The target is a coiled coil domain-containing protein from Halomonadaceae.

Target sequence: MNKRDDFIERMKANLEAWNAEIDILAAKAREAGDEARVKYHDDIERLKQRRDETRELLEELQQTSEAAWGTLRQGLEESWERLRKAFADASSHFK

Starting nanobody, numbered sequentially along the chain: QVQLVESGGGLVQAGGSLRLSCAASGSISSIKTYGWYRQAPGKQRDFLAVITSSGGTNYADSVKGRFTISRDNAKNTAYLQMNSLKVEDTAVYYCAARLEGGILFDYWGQGTQVTVSS

The two are predicted to dock like this:
């Protein structure tokens, strides 16, 4: 098993967990009522956008040759950090 | 500095039940999310369920209604109750943990084999 395939498998597993946690957060917003949903709509949508960006970079990494792998890996790592920050921002409203 | 140890796997007949445990040790007060995954031979690792520190849960569609994730913070343990088991549930089951402030599941158990016979 090469290092790229192992890395991609780990990243896919993490993306699935983040998808699940985003759904939990969105459900909390709906339970808090219409005011909370409207107030935090942009935060939830930004979070979903960061998730989609991370997914797209991961898919691109799966198709990338060795020569470009390092640059895309760095981009993926930055995308994960943006996702984490977006989640922390959105979740701060409910804790 | 978190170690995870799964237990509770084994051989069970279809329609049966098993309860998996994931005992956490080390700096366990910082665990934000536990997750359960499984991997069958020749397949990718499948997401099953997560539970957050606030008790929120979510499940993959394939196990919703049959599997229940829970955690006992006093025992620093996560659980996966598996009911109505099917042959297709045969796999190695893994517990994973993500720390508060963390980005990724950095801690994984060794896995426990579950085999469902018809």
């Amino acid at each position: 098993m090469n290092k790229r395939d192992d890395f991609i498998e780990r990243m896919k597993a993490n993306l699935e967990a983040w998808n699940a946690e985003i759904d939990i957060l969105a459900a909390k917003a709906r339970e808090a009522g219409d005011e909370a949903r409207v107030k935090y709509h942009d935060d939830i949508e930004r979070l979903k956008q960061r998730r989609d960006e991370t997914r797209e970079l991961l898919e691109e990494l799966q198709q990338t040759s060795e020569a470009a792998w390092g640059t895309l890996r760095q981009g993926l790592e930055e995308s994960w950090e943006r996702l984490r920050k977006a989640f922390a921002d959105a979740s701060s409203h409910f804790k | 500095q978190v170690q995870l140890v799964e237990s509770g796997g084994g051989l069970v007949q279809a329609g049966g039940s098993l309860r998996l445990s994931c005992a956490a040790s080390g700096s366990i007060s910082s665990i934000k999310t536990y997750g359960w995954y499984r991997q069958a031979p020749g397949k990718q690792r499948d997401f099953l369920a997560v539970i957050t520190s606030s008790g929120g849960t979510n499940y993959a569609d394939s196990v919703k209604g049959r599997f229940t994730i829970s955690r006992d913070n006093a025992k620093n343990t996560a659980y996966l109750q598996m009911n109505s088991l099917k042959v297709e549930d045969t796999a190695v089951y893994y517990c994973a943990a993500r720390l508060e402030g963390g980005i990724l599941f950095d801690y994984w158990g060794q896995g426990t084999q579950v085999t469902v016979s018809s």

Nothing here is measured: the structures are computed, and every effect on binding reflects how a prediction model judges the interface.

## Positions 52 and 103

What do Thr52Leu and Ile103Val do together? In CDR2, Thr52 rests against the target's Glu21. In CDR3, Ile103 lies against the target's Trp80, Glu81 and Arg84, with its backbone hydrogen-bonded to Trp18.

The candidate ranks better and becomes the baseline. Val103 keeps the isoleucine's contacts, Leu52 also reaches the target's Ile24, and the binder's Ser54 loses a hydrogen bond to target Lys28. Leucine meeting isoleucine may add useful nonpolar contact, though neither substitution is tested alone.

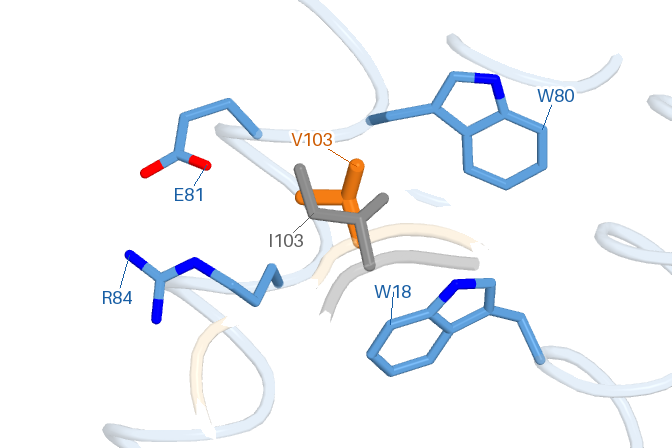
Ile103Val beside Trp18, Trp80, Glu81 and Arg84, with the old side chain gray, the new one orange and target residues blue. Throughout, dashed lines are the polar contacts of just the one model drawn; the description keeps to bonds found in a majority of the models.

## Positions 52 and 102

How do Leu52Phe and Gly102Pro fare? Leu52 covers the target's Glu21 and Ile24, while Gly102 in CDR3 grazes its Trp18 and Arg84.

The pair is predicted to destabilize the complex severely, and no reliable binding arrangement emerges. Phenylalanine may be too bulky, or proline may restrict a loop that needs glycine's flexibility.

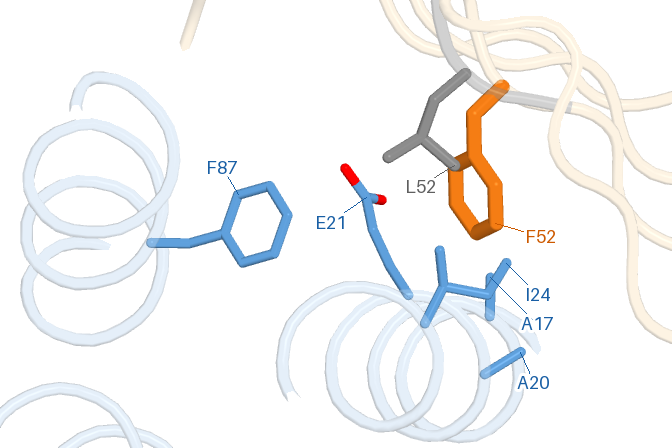
Leu52Phe with target residues Ala17, Ala20, Glu21, Ile24 and Phe87.

## Positions 56 and 57

What follows from Gly56Ser and Thr57Ala? Both original CDR2 residues only brush the target's Ile24.

This candidate is predicted to improve binding, so both substitutions carry forward. Ser56 settles against Ile24 and hydrogen-bonds to the target's Lys28, Ala57 stays peripheral, and the binder's Val103 loses contact with target Glu81. The serine's new contacts are a plausible cause, but the alanine may contribute.

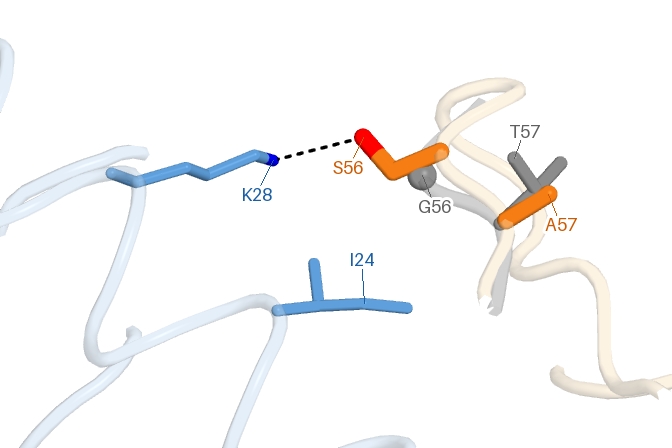
Gly56Ser and Thr57Ala near the target's Ile24 and Lys28.

## Position 101

Does Gly101Thr make a difference? This CDR3 glycine has only a glancing contact with the target's Arg84.

The candidate ranks about level with the baseline, which keeps its glycine. Thr101 is just as loosely engaged with Arg84, suggesting room for a small side chain but little for it to grip.

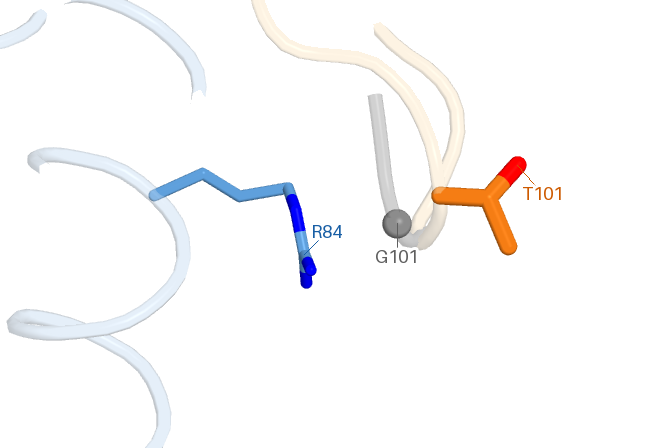
Gly101Thr near the target's Arg84.

## Positions 52 and 98

What happens with Leu52Ile and Arg98Trp? Leu52 meets the target's Glu21 and Ile24. Arg98, in CDR3, lies against target Trp18 and forms a salt bridge with Glu21.

The result is expected to be a much weaker binder, and it cannot be placed with confidence. Tryptophan has no positive charge to offer Glu21, a likely cost, although isoleucine's different branching could also matter.

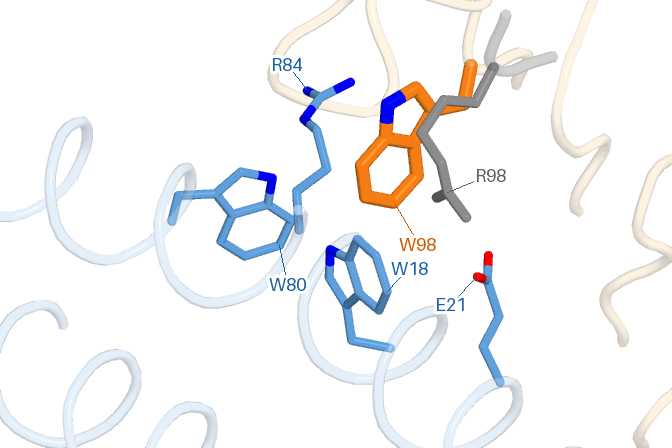
Arg98Trp among the target's Trp18, Glu21, Trp80 and Arg84.

## Position 50

What is the effect of Val50Thr? Val50, in CDR2, sits against the target's Ala17.

It ranks far worse, with no dependable model of the complex. Threonine has nearly valine's shape but swaps a methyl group for a hydroxyl. The likely problem is burying that polar group against an alanine side chain, which cannot hydrogen-bond to it.

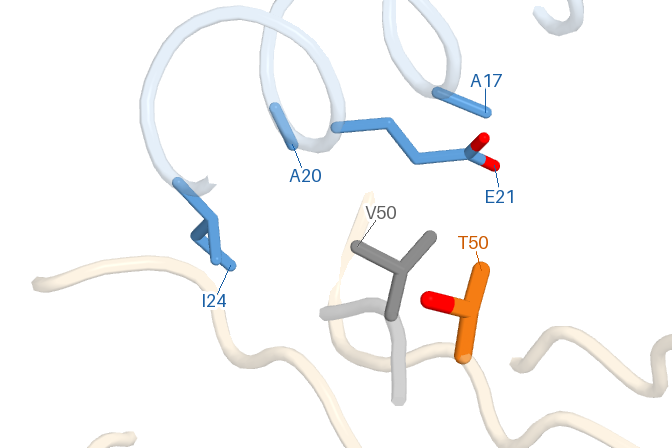
Val50Thr facing the target's Ala17, Ala20, Glu21 and Ile24.

## Positions 50 and 57

How does the interface respond to Val50Asp with Ala57Phe? Val50 contacts the target's Ala17, and Ala57 skims its Ile24.

A large loss of binding is predicted, and the nanobody's position becomes uncertain. Aspartate would put a negative charge on a nonpolar spot near the target's Glu21. That fits the threonine result, though the bulky Phe57 may share responsibility.

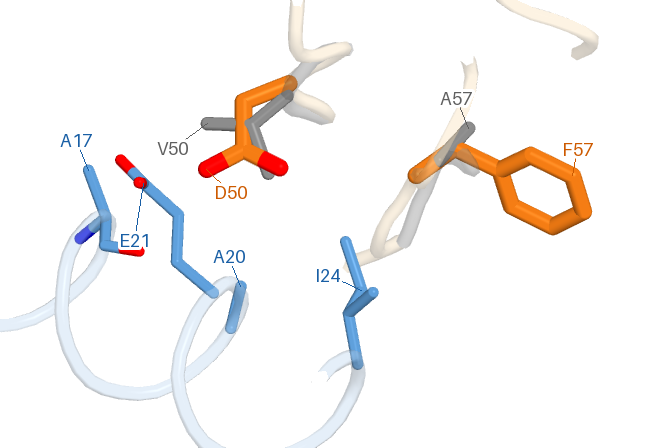
Val50Asp and Ala57Phe, laid onto the earlier design's pose, with the target's Ala17, Ala20, Glu21 and Ile24.

## Positions 50 and 104

What about Val50Thr combined with Leu104Tyr? Val50 faces the target's Ala17, while Leu104 in CDR3 nestles among its Met11, Asn14 and Trp80.

The combination is far inferior by the score and yields no trustworthy pose. Val50Thr does this on its own, so the candidate shows only that tyrosine does not compensate.

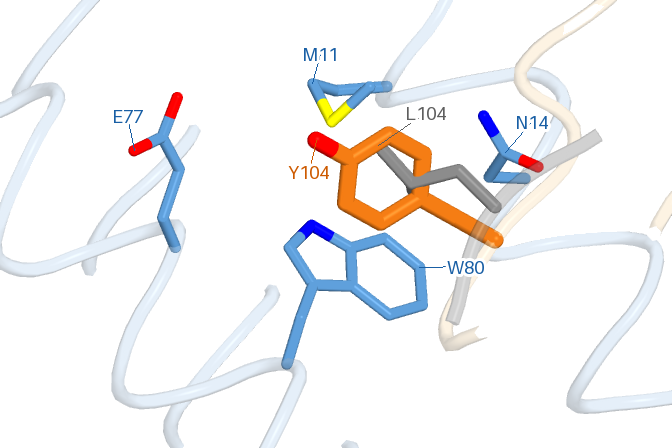
Leu104Tyr with the target's Met11, Asn14, Glu77 and Trp80.

## Position 105

What does Phe105Gln change? This CDR3 phenylalanine lies against the target's Asn14 and Ala17, and its backbone hydrogen-bonds to Asn14.

The substitution is predicted to impair binding sharply, leaving the docking unresolved. Glutamine could make the same backbone bond, so the loss probably concerns the ring, whose broad nonpolar face may cover the helix and brace the loop.

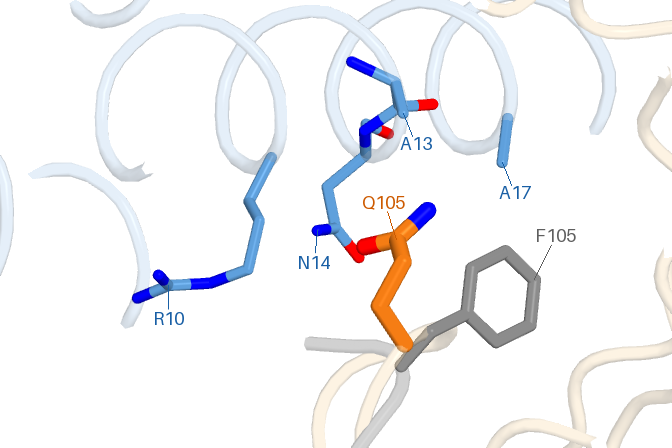
Phe105Gln, laid onto the earlier design's pose, with the target's Arg10, Ala13, Asn14 and Ala17.

## Position 103

Where does Val103Trp lead? Val103 touches the target's Trp80 and Arg84 and makes a backbone hydrogen bond to its Trp18.

The candidate ranks much worse. Yet Trp103 keeps those interactions, adds a backbone hydrogen bond to Trp80 and reaches the target's Glu77, so the contacts do not explain the drop. Perhaps the large ring strains a site that accommodates valine and isoleucine.

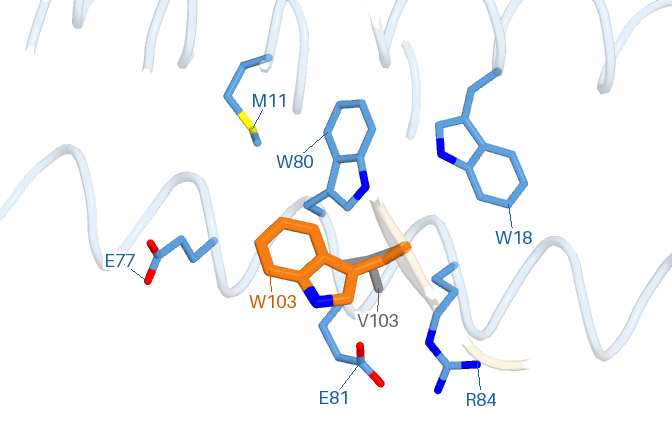
Val103Trp among the target's Met11, Trp18, Glu77, Trp80, Glu81 and Arg84.

## Position 54

What comes of Ser54Trp? In the baseline, this CDR2 serine is only marginally in touch with the target's Lys28.

The candidate is expected to be a stronger binder and takes over as the baseline. Trp54 merely brushes the target's Leu25 and Ser91, and the binder's Ser56 loses its hydrogen bond to Lys28. The ring might shelter some nonpolar surface at the rim, but these light contacts give no clear explanation.

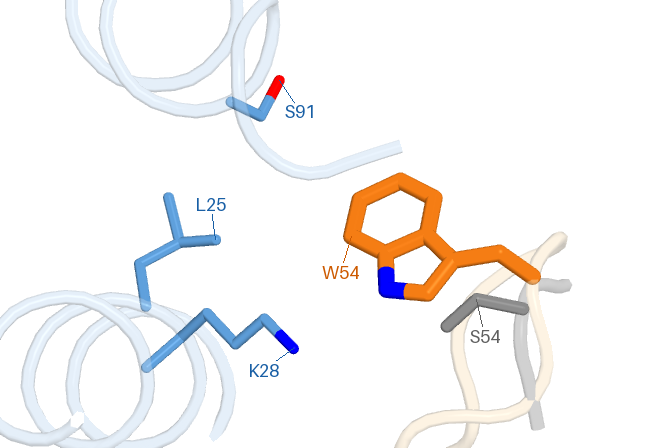
Ser54Trp near the target's Leu25, Lys28 and Ser91.

## Positions 32 and 57

Do Lys32Asp and Ala57Thr matter? Lys32, in CDR1, has no lasting contact with the target, and Ala57 grazes target Ile24.

Predicted binding is essentially unchanged, and neither substitution is kept. Asp32 remains unengaged and Thr57 peripheral, which may be why even a charge reversal is tolerated. Elsewhere, the binder's Trp54 closes onto target Phe87 and Ser91, while its Val50 loses contact with target Ala17.

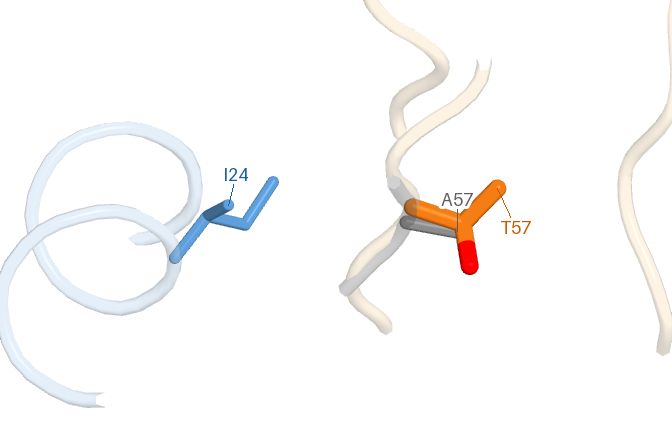
Ala57Thr beside the target's Ile24.

## Positions 101 and 104

How do Gly101Val and Leu104Pro play out? Gly101 skims the target's Arg84, and Leu104 fits against its Met11, Asn14 and Trp80.

Together they are predicted to destabilize the complex greatly. Val101 reaches the target's Phe87 and Ser91, and the binder's Trp54 gains target Leu25 and Phe94, but Pro104 retains only Trp80. The target's Trp18 loses both its contact with binder Arg98 and its hydrogen bond to Val103, and binder Val50 leaves Ala17. A reshaped CDR3 may be trading central contacts for less useful outer ones.

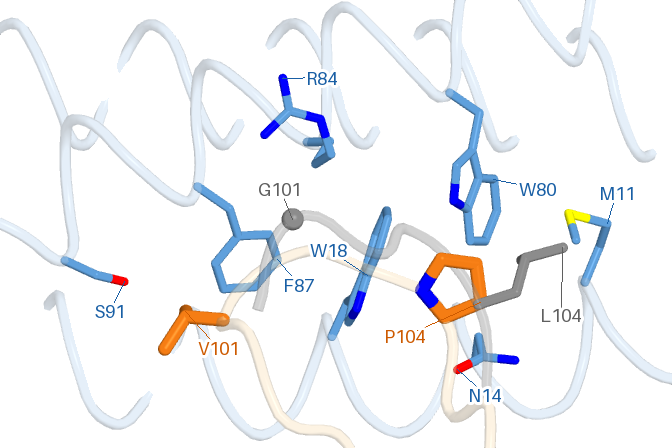
Leu104Pro and Gly101Val with the target's Met11, Asn14, Trp18, Trp80, Arg84, Phe87 and Ser91.

## Positions 57 and 98

What is the outcome of Ala57Ile with Arg98Lys? Ala57 is at the fringe of the target's Ile24, while Arg98 leans on its Trp18 and pairs with its Glu21.

By the score, this candidate is far inferior. Lys98 keeps the salt bridge, and the binder's Lys32 also pairs with Glu21, but the Trp18 contact disappears. Ile57 stays marginal, though it cannot be ruled out. Charge alone seems insufficient: arginine's flat guanidinium group probably suits the tryptophan ring better than lysine's amine does.

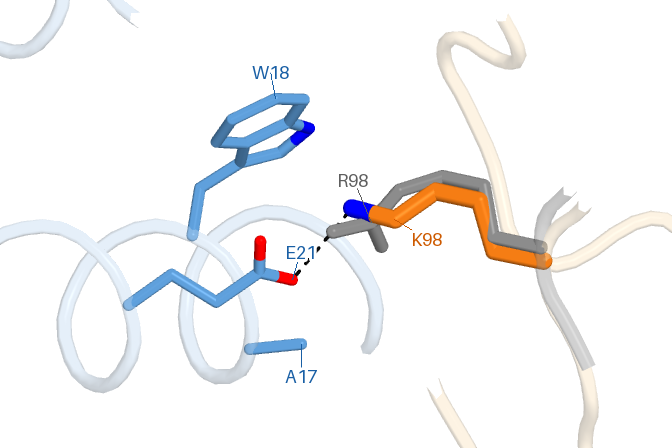
Arg98Lys with the target's Ala17, Trp18 and Glu21.

## Positions 103 and 104

What happens under Val103Ser and Leu104Asp? Both original side chains touch the target's Trp80. Val103 also meets its Arg84 and bonds through the backbone to Trp18, while Leu104 meets its Met11 and Asn14.

Binding is predicted to suffer badly, and the nanobody adopts a different pose. Ser103 now hydrogen-bonds to the target's Arg51, Asp52 and Arg55, with Asp104 just reaching Arg51. Making both residues polar probably removes the hydrophobic anchor that holds CDR3 at its original site.

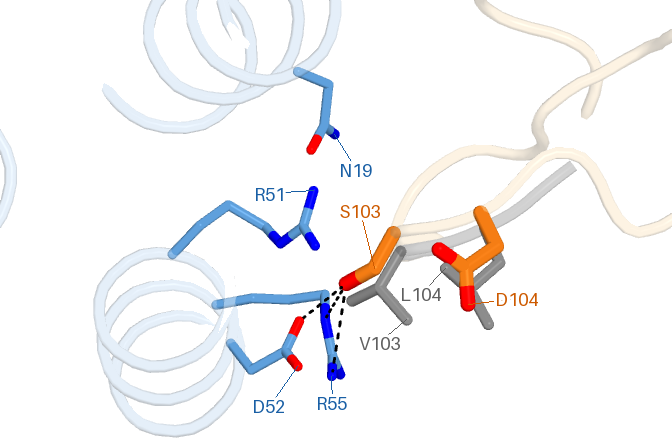
Val103Ser and Leu104Asp, with the old binder laid onto the new pose, near the target's Asn19, Arg51, Asp52 and Arg55.

## Position 104

What does Leu104Gln do by itself? The leucine occupies the space beside the target's Met11, Asn14 and Trp80.

This candidate falls far below the baseline in rank. Gln104 keeps Asn14 but loses Met11 and Trp80, the hydrophobic partners. With no accompanying substitution, this is the clearest sign that the position needs a nonpolar side chain.

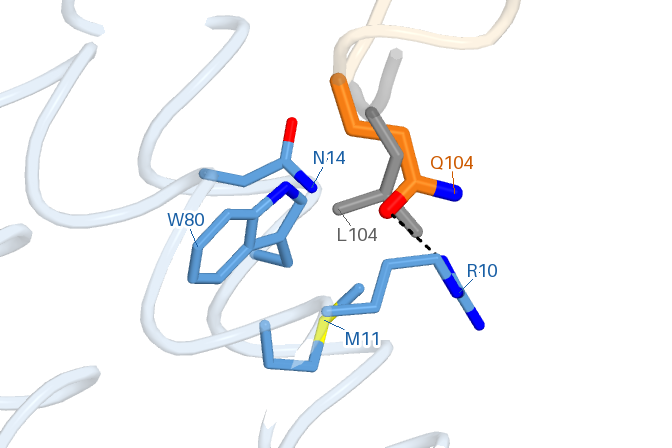
Leu104Gln with the target's Arg10, Met11, Asn14 and Trp80.

## Leucine 52 and glycine 102

How does Leu52Phe fare alongside Gly102Tyr? Leu52 lies across the target's Glu21 and Ile24, and Gly102 passes lightly by its Trp18 and Arg84.

A much weaker binder is expected, and no convincing complex forms in the model. Either ring could crowd the interface. Both candidates containing Phe52 also replace Gly102, so the two effects cannot be separated.

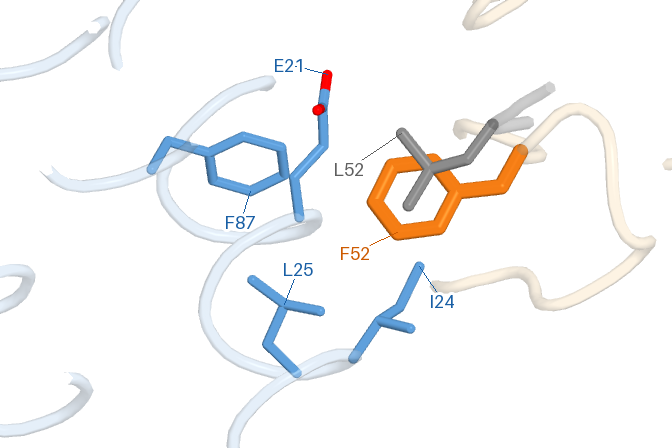
Leu52Phe with the target's Glu21, Ile24, Leu25 and Phe87.

## Positions 58 and 104

What results from Asn58Met with Leu104Phe? Asn58, in CDR2, touches the target's Ala20 and Ile24 and hydrogen-bonds to the Ala20 backbone. Leu104 contacts its Met11, Asn14 and Trp80.

The pair ranks far worse. Met58 adds contact with target Asp23 but loses the hydrogen bond, while Phe104 keeps leucine's partners. The binder's Thr33 gains a hydrogen bond to target Glu21, and its Lys32 approaches the like-charged target Lys95. The lost bond, the repulsion or a poorly fitting ring could each contribute.

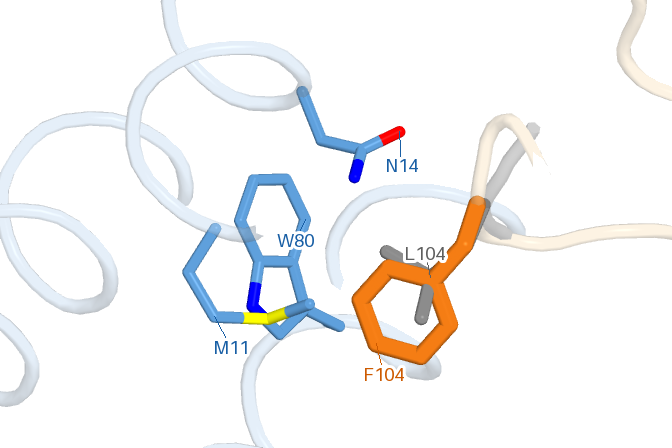
Leu104Phe against the target's Met11, Asn14 and Trp80.

## What the target wants

The best design carries Thr52Leu, Ser54Trp, Gly56Ser, Thr57Ala and Ile103Val. It ranks far better than the start, and its interface is predicted with confidence.

Its sequence: QVQLVESGGGLVQAGGSLRLSCAASGSISSIKTYGWYRQAPGKQRDFLAVILSWGSANYADSVKGRFTISRDNAKNTAYLQMNSLKVEDTAVYYCAARLEGGVLFDYWGQGTQVTVSS

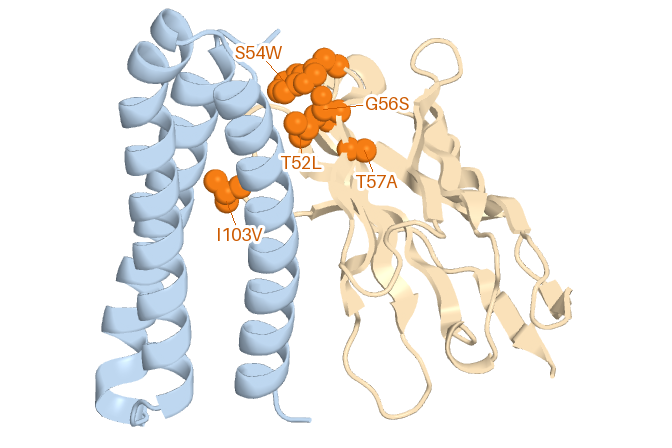
The whole final complex, with the target pale blue, the binder pale orange and the side chains that differ from the start as orange spheres.

In CDR3, the predictions favor a compact hydrophobic anchor: valine or isoleucine at 103 and leucine at 104 against the target's Trp80, followed by phenylalanine at 105 over its Ala17. The backbone here hydrogen-bonds to the target's Trp18 and Asn14. Arginine appears best at 98, where it serves both Glu21 and Trp18.

In CDR2, they favor nonpolar Val50 facing the target's Ala17, Leu52 and a small Ser56 against its Ile24, Asn58 bonding to its Ala20 backbone, and Trp54 at the rim. The framework, never varied, supplies Tyr37 at target Ala13, Gln44 at Glu9, and Phe47 across Glu16, Ala17 and Ala20. Binder positions 32, 57 and 101 tolerate some change without evident gain.

The predictions argue most directly against polar side chains at 50, 104 and 105, and against tryptophan at 103. Replacing Arg98, Asn58, Gly102 or Leu52 also looks risky, although that evidence comes only from paired substitutions.